A binder to this site on the bacterial DNA repair enzyme endonuclease III had to cover a chemically mixed surface. Aromatic rings, prolines and small aliphatic side chains, which generally favor burial, lay among glutamates and a glutamine, which give up water reluctantly unless offered a polar partner.

Target sequence: MPSPKYPSTVWDVAAALQNRYRDFNHYNLKNPLDELLFIICSTKTGEASYRSTFRSLKETFPTHYQIAEAPAEYIARPIVSGGLSNQKAKSIRELLDIIVEKFGEPTLKPLRKMGDEEAEAFLLSLPGVGKKVARCVLMYSLGRQVFPVDTHCWRIARRLGWVRPTQKDKHCAPRDMDRLQSKIPPELRYSLHVNMISLGREICTPTAPRCDECPVSTWCPKINAH

Starting nanobody sequence: QVQLVESGGGPVEAGGSLRLSCAASGRTSSILRMAWFRQAPGKEREFLSVLYWRYNVASIADSVKGRFTMSRDPAKITVYLQMNGLKPEDTAVYYCAAITEFSPEPLDSPEQWTDWGQGTQVTVSS

The predicted pose of the binder on its target:
């Protein structure tokens, strides 16, 4: 296949962000099923609550075999503090049934033997799992060179001119996530993902970004930033 | 409403081996887990192992890990406890248990197990 054409600024932006933020990341669960469950528990949950919500789930069900046997109502009890506990528990119940049907056990370790595209397709087949969540599992737990696109990554990439939205409301559609990933060299994807989140929280915020303090301002056309 | 019958106990010399069997009958399609416990005279029941029926996966308690293993024959609806390197302190009544309804209680809590066998005596001589 022909080599993808990367934005001319991608290497400079990656280096500047790594110098500022050092690839700092709080999300590092080695087990991919634990990572998936953690992300589901964290949905629409305040940062102060989401770790304790997941800890409560793991304390109630120390093994995946125990949670895989549990009716949804029992799964909901330890995660009530994280909000939407009935909806999250239903999703967890359903995805565990699909995982067990596919692999014979409540485990995502077989994904380690799959290529990136096959593993992503399986994760996407799970209820409630979109492309961002699937790529988070692949990147954080399986070490894959994929690019999860959250709201920070999407906003920053648009402002940098690396992508243009395909939707009128500038929403990041699934195909937009693929286009952004293709603009990033595989070896830079982890670092850019985690550091763009830090940049998006601290400086390149949704409203009133502080471009005068931005470590990548030199390379940024600030498209629709103001 | 699962009936459990243990067999295979008896006297054995230290260092020897035994295989216990537990055959299940009745509403066996409801079985979620099966377990082995033991109770030495004057002591409380001690959890030894659990088998998650659907997955055919067993977990062994640390106190007997390396010496005991658990397995099943799904055609006979039977679980086994293979006991090797037996010691006099393994002398106990060995119980099979099953759970047919989900329980959030710890695995080693006898209260979670809904059905119990009558037990089989294992006596390990010096």
């Amino acid at each position: 296949m022909p080599s993808p054409k990367y934005p001319s600024t991608v290497w400079d932006v990656a280096a500047a962000l790594q110098n500022r933020y050092r690839d700092f990341n709080h999300y590092n669960l080695k087990n991919p099923l634990d990572e998936l469950l953690f992300i589901i528990c964290s949905t629409k949950t305040g940062e102060a609550s989401y770790r304790s919500t997941f800890r409560s789930l793991k304390e109630t069900f120390p093994t995946h075999y125990q949670i895989a046997e549990a009716p949804a109502e029992y799964i909901a009890r330890p995660i009530v503090s994280g909000g939407l506990s009935n909806q999250k528990a239903k999703s967890i119940r359903e995805l565990l049934d699909i995982i067990v049907e596919k692999f014979g056990e409540p485990t995502l370790k077989p994904l380690r033997k799959m290529g990136d595209e096959e593993a992503e397709a399986f994760l996407l087949s799970l209820p409630g799992v979109g492309k961002k969540v699937a790529r988070c599992v692949l990147m954080y737990s399986l070490g894959r060179q994929v690019f999860p696109v959250d709201t920070h990554c999407w906003r920053i990439a648009r402002r940098l001119g690396w992508v243009r939205p395909t939707q009128k409301d500038k929403h990041c559609a699934p195909r937009d996530m693929d286009r952004l990933q293709s603009k990033i060299p595989p070896e830079l994807r982890y670092s850019l993902h985690v550091n763009m989140i830090s940049l998006g929280r601290e400086i390149c915020t949704p409203t009133a970004p502080r471009c005068d303090e931005c470590p990548v301002s030199t390379w940024c056309p600030k498209i629709n930033a103001h | 409403q699962v009936q459990l019958v243990e067999s295979g106990g008896g006297p054995v010399e230290a260092g020897g081996s035994l295989r216990l069997s537990c055959a299940a009958s009745g509403r066996t399609s409801s079985i979620l887990r099966m377990a082995w416990f033991r109770q030495a005279p004057g002591k409380e029941r001690e959890f030894l192992s659990v088998l998650y029926w659907r997955y055919n996966v067993a977990s062994i308690a640390d106190s007997v890990k390396g010496r005991f293993t658990m397995s099943r024959d799904p055609a006979k609806i039977t679980v086994y406890l293979q006991m090797n390197g037996l010691k006099p302190e393994d002398t106990a009544v060995y119980y099979c248990a099953a759970i047919t309804e989900f329980s959030p209680e710890p695995l080693d809590s006898p209260e979670q197990w809904t059905d119990w066998g009558q037990g089989t005596q294992v006596t390990v001589s010096s």

Residues are numbered sequentially along each chain, not by an antibody scheme, and CDR1 to CDR3 are the nanobody's binding loops. Every structure and binding effect described here was computed, and none was measured.

## Trial 1: R33Y

The binder's R33, in CDR1, lay against target E69 and formed a salt bridge with it. Judged against the running best, here the starting design, R33Y conferred greatly diminished predicted binding and was dropped. The variant could not be placed reliably on the target. The likely cause was that a neutral ring could not replace arginine's charge pairing.

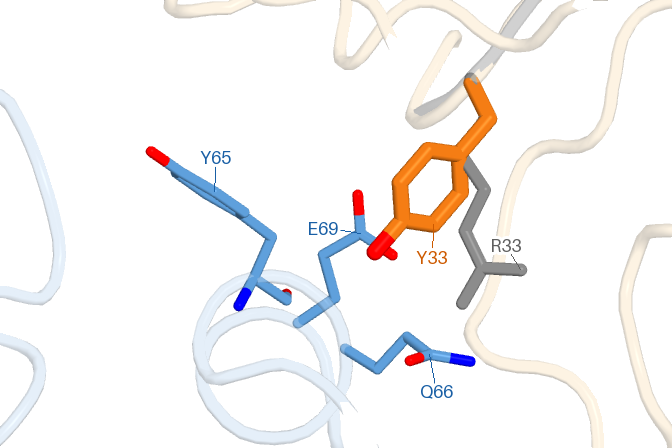
R33Y laid onto the earlier design's pose, with the old side chain gray, the new one orange, and target Y65, Q66 and E69 blue. Dashes in these pictures mark polar contacts in a single prediction; some don't hold up in repeat predictions, and the text doesn't count them.

## Trial 2: Y55L

In CDR2, the binder's Y55 rested against target Y65, V100, E105 and P106. The predicted effect of Y55L on binding was strongly unfavorable, so tyrosine stayed. No dependable binding arrangement emerged. Leucine is hydrophobic, but it probably lacked the reach and flat face needed to span these residues.

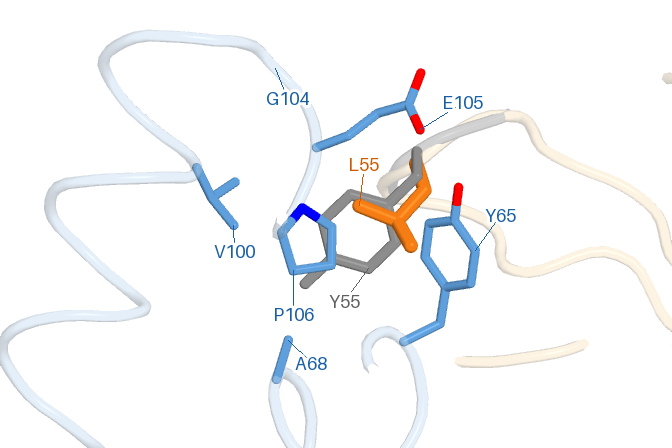
Y55L laid onto the earlier design's pose, with target Y65, A68, V100, G104, E105 and P106.

## Trial 3: F102Y

The binder's F102, in CDR3, contacted target F61, E69, A70, P71 and Y74. The F102Y change seemed to do almost nothing to modelled binding and was not kept. Tyrosine lost the contact with F61 but held the others, suggesting that the patch could accommodate a hydroxyl without rewarding it.

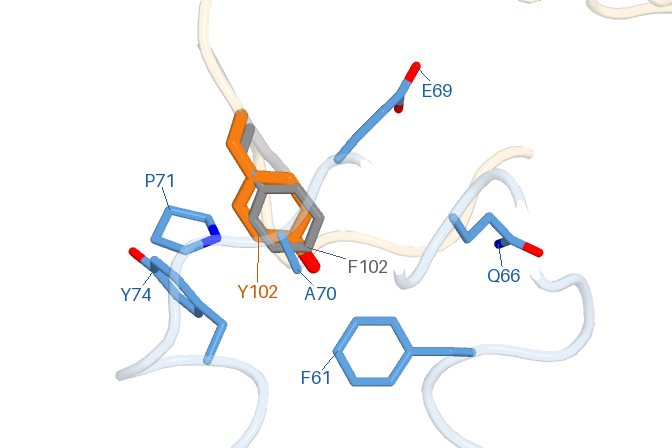
F102Y with target F61, Q66, E69, A70, P71 and Y74.

## Trial 4: Y52F

The binder's Y52, in CDR2, sat against target Y65, Q66 and E69. Y52F was predicted to leave the nanobody binding more tightly, and it entered the running best. Phenylalanine touched the same residues, so the contacts alone did not explain the gain. Possibly the hydroxyl had been partly buried without a good hydrogen bond to repay the loss of water.

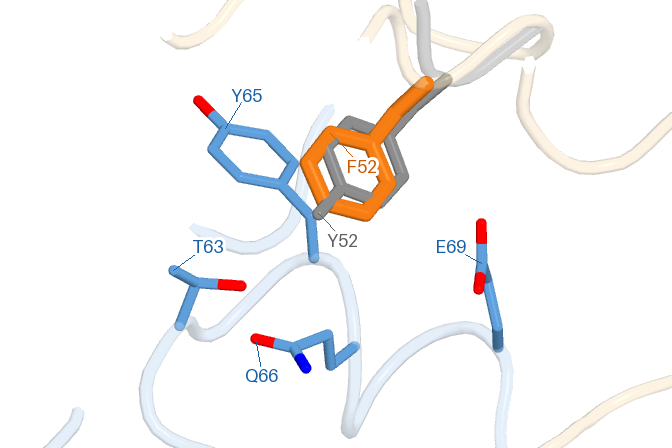
Y52F with target T63, Y65, Q66 and E69.

## Trial 5: R33H+F52H

Histidine replaced both the binder's R33, the partner of target E69, and its F52, which touched target Y65, Q66 and E69. The binder with R33H+F52H was a far weaker predicted hit than the running best and was discarded. It found no convincing pose. Histidine is mostly uncharged at neutral pH and more polar than phenylalanine, so either mutation could have been responsible.

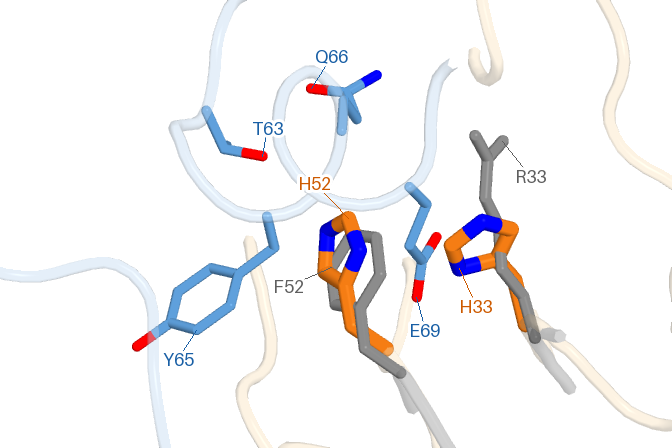
R33H+F52H with target T63, Y65, Q66 and E69.

## Trial 6: R54E+P104L

The binder's R54, in CDR2, only grazed target V100, while its P104, in CDR3, leaned on target Y74. Judged against the running best, R54E+P104L conferred much poorer computed binding, and neither mutation was kept. The complex was too uncertain to read contacts from. The charge reversal, the loss of a rigid proline, or both might have caused this.

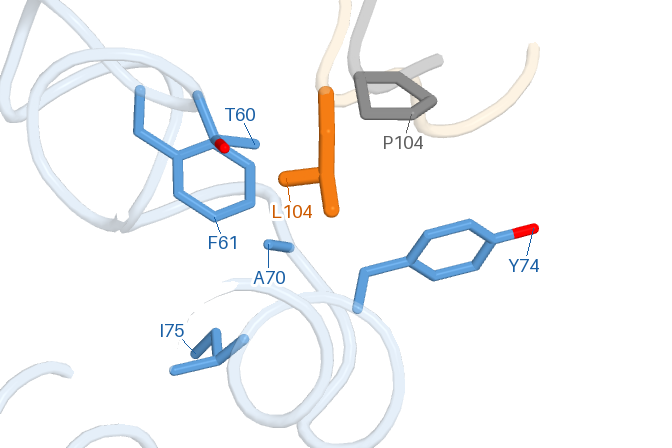
P104L, from the variant laid onto the earlier design's pose, with target T60, F61, A70, Y74 and I75.

## Trial 7: R33H

This trial changed only the binder's R33, with its salt bridge to target E69. The computed effect of R33H on binding was severely unfavorable, and arginine remained. Again no reliable pose appeared, so this mutation alone could have accounted for the result of trial 5. Together with R33Y, it suggested that the position needed a long, positively charged side chain.

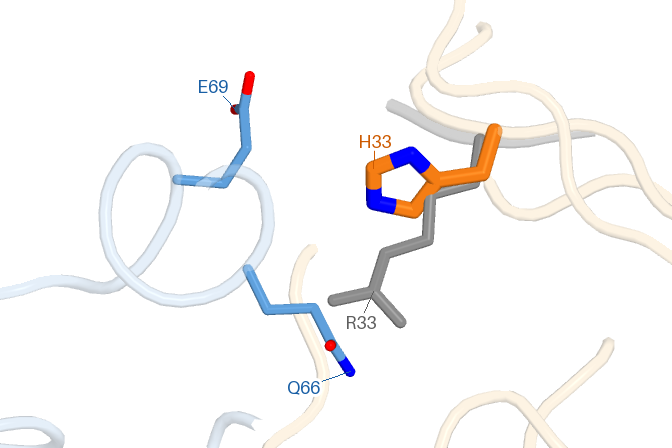
R33H with target Q66 and E69.

## Trial 8: D108S

The binder's D108, in CDR3, had no consistent contact with the target. The D108S change seemed to help predicted binding, and it joined Y52F in the running best. Serine made no lasting contact either, leaving the gain without a direct explanation. Removing a negative charge may have eased repulsion from the site's glutamates or altered the loop's preferred shape.

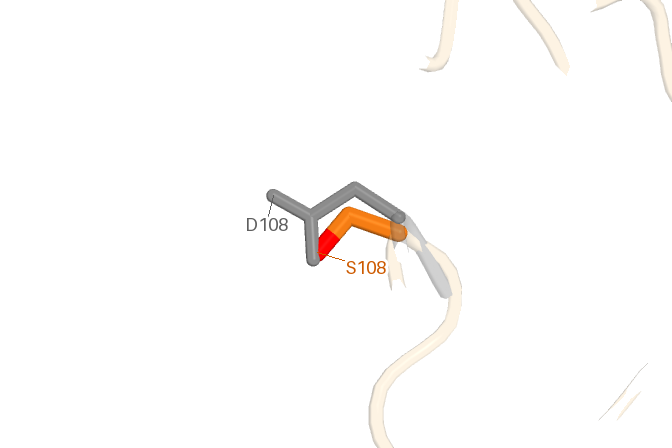
D108S, with no target residue close enough to be drawn.

## Trial 9: P104L

The binder's P104, which rested on target Y74, was now mutated alone. P104L was expected to leave the nanobody binding less tightly, so proline was retained. Leucine touched target F61 as well as Y74, and the binder's Y55 gained a contact with target A68. Proline's restraint on the backbone may have been worth more than this added packing. The loss was milder than in trial 6, hinting that R54E had contributed there, although the background also differed.

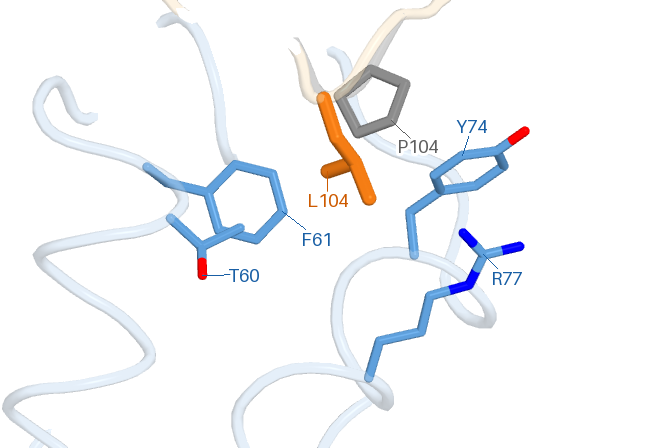
P104L with target T60, F61, Y74 and R77.

## Trial 10: S30D

In CDR1, the binder's S30 did not steadily engage the target. The binder with S30D was, by prediction, a hit comparable to the running best, which stayed unchanged. Aspartate also found no regular partner, and perhaps faced solvent, where its charge mattered little.

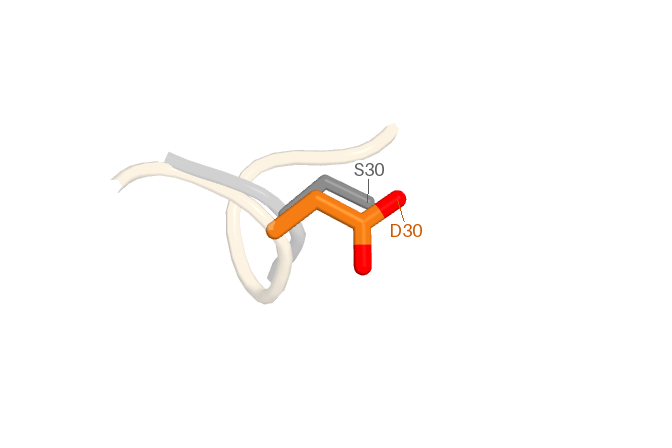
S30D, with no target residue near enough to be shown.

## Trial 11: E105L+W113F

The binder's E105 and W113 both lay in CDR3 without persistent target contacts. Judged against the running best, E105L+W113F conferred improved predicted binding, and both mutations were carried forward. Neither new side chain settled against the target, so contacts did not explain the result. Less negative charge or a reshaped loop was plausible, but neither mutation could be credited separately.

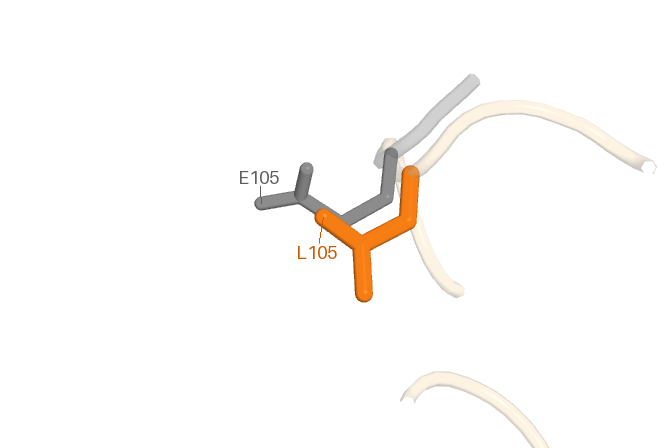
E105L, with no target residue within drawing distance.

## Trial 12: L107F

In the running best, the binder's L107, in CDR3, touched target Q66. The modelled effect of L107F on binding was strongly unfavorable, and leucine stayed. Phenylalanine still touched Q66, so no lost partner accounted for the drop. The larger, stiffer ring may have fitted poorly between loop and target.

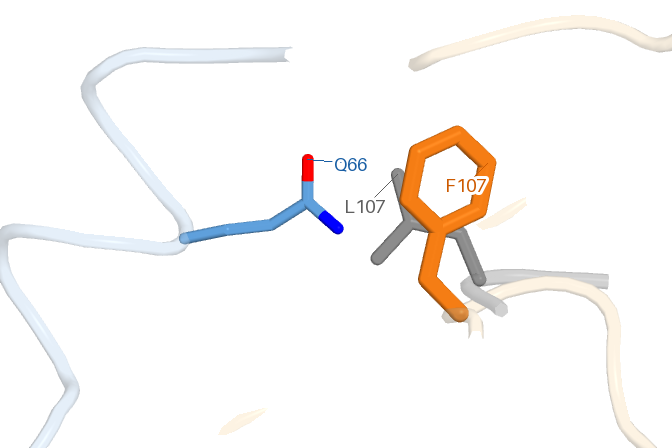
L107F with target Q66.

## Trial 13: F102W

The binder's F102 still covered target F61, E69, A70, P71 and Y74. The F102W change seemed to hurt computed binding and was set aside. Tryptophan reached the same residues. Since tyrosine had been tolerated, the patch probably suited a single six-membered ring better than a bulkier indole.

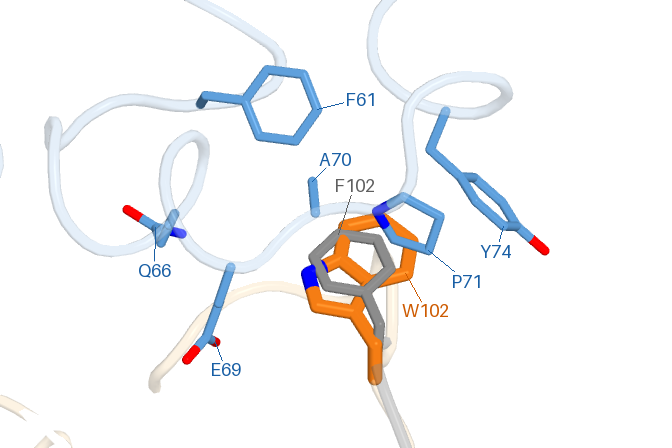
F102W with target F61, Q66, E69, A70, P71 and Y74.

## Trial 14: F52Y

This mutation returned the hydroxyl to the binder's F52, beside target Y65, Q66 and E69. F52Y was predicted to leave the nanobody binding far less tightly, so phenylalanine was kept. Tyrosine had the same neighbors, as in trial 4. Both directions of the swap thus favored phenylalanine, in different backgrounds, consistent with a cost for burying the hydroxyl.

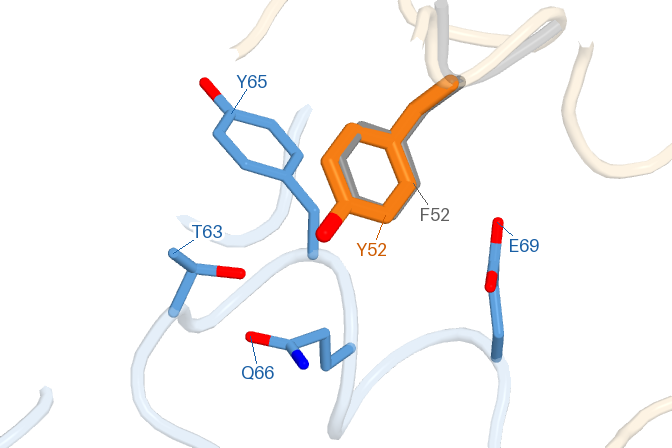
F52Y with target T63, Y65, Q66 and E69.

## Trial 15: Y55Q

By this point the binder's Y55 contacted target Y65, A68, V100, E105 and P106. The binder with Y55Q was a much weaker computed hit than the running best and was rejected. Its position on the target could not be established. Glutamine offered hydrogen bonding and leucine had offered hydrophobicity, but neither had the aromatic ring that this patch appeared to need.

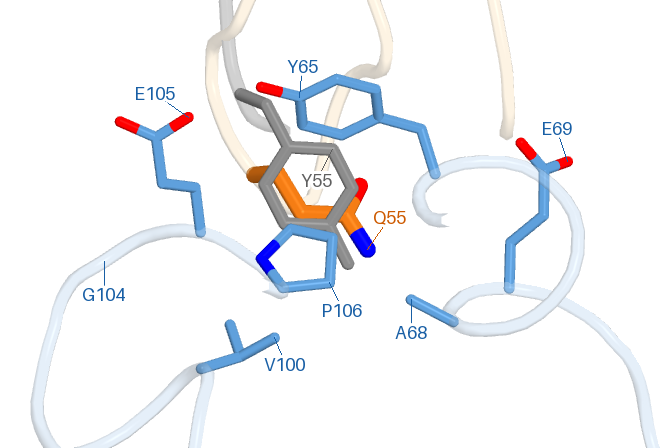
Y55Q with target Y65, A68, E69, V100, G104, E105 and P106.

## Trial 16: R54I+Y55S

Two neighbors in the binder's CDR2 changed together: R54, which brushed target V100, and Y55, which lay against target Y65, A68, V100, E105 and P106. Judged against the running best, R54I+Y55S conferred sharply diminished predicted binding and was not adopted. No trustworthy pose was found. Loss of the ring would fit the other results at position 55, though R54I could also have contributed.

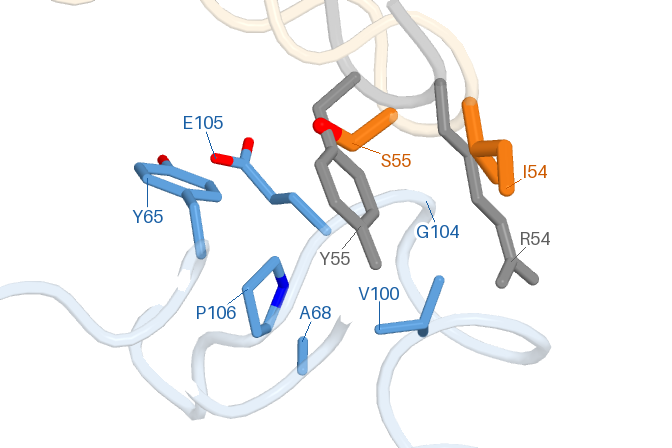
R54I+Y55S with target Y65, A68, V100, G104, E105 and P106.

## The resulting design

The best design overall carried Y52F+E105L+D108S+W113F. Its predicted binding was far better than that of the starting nanobody, and its interface was modelled with moderate confidence.

Final sequence: QVQLVESGGGPVEAGGSLRLSCAASGRTSSILRMAWFRQAPGKEREFLSVLFWRYNVASIADSVKGRFTMSRDPAKITVYLQMNGLKPEDTAVYYCAAITEFSPLPLSSPEQFTDWGQGTQVTVSS

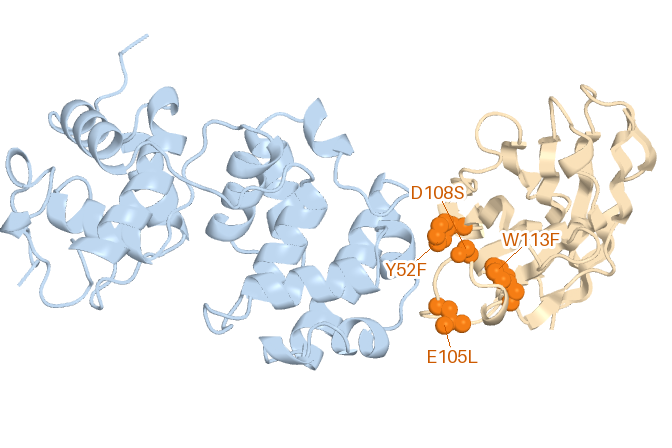
The whole final complex, with the target pale blue, the binder pale orange and the side chains that differ from the start as orange spheres.

The predictions favored a binder that met this mixed surface with a salt bridge amid well-fitted rings. On the binder, that meant arginine at 33 for target E69, phenylalanine at 52 against target Y65, Q66 and E69, and tyrosine at 55 across the patch around target V100 and P106. Position 102 suited phenylalanine or tyrosine, near target P71 and Y74. Proline at 104 and leucine at 107 added packing on target Y74 and Q66, respectively, while the binder's V57 touched target Y65 but was never varied.

Away from the contacts, the predictions favored a less acidic CDR3, though charge was not established as the cause. They argued against replacing the binder's R33, removing the ring at 55, restoring the hydroxyl at 52, or introducing tryptophan at 102, leucine at 104 or phenylalanine at 107, even though these larger side chains kept or added contacts.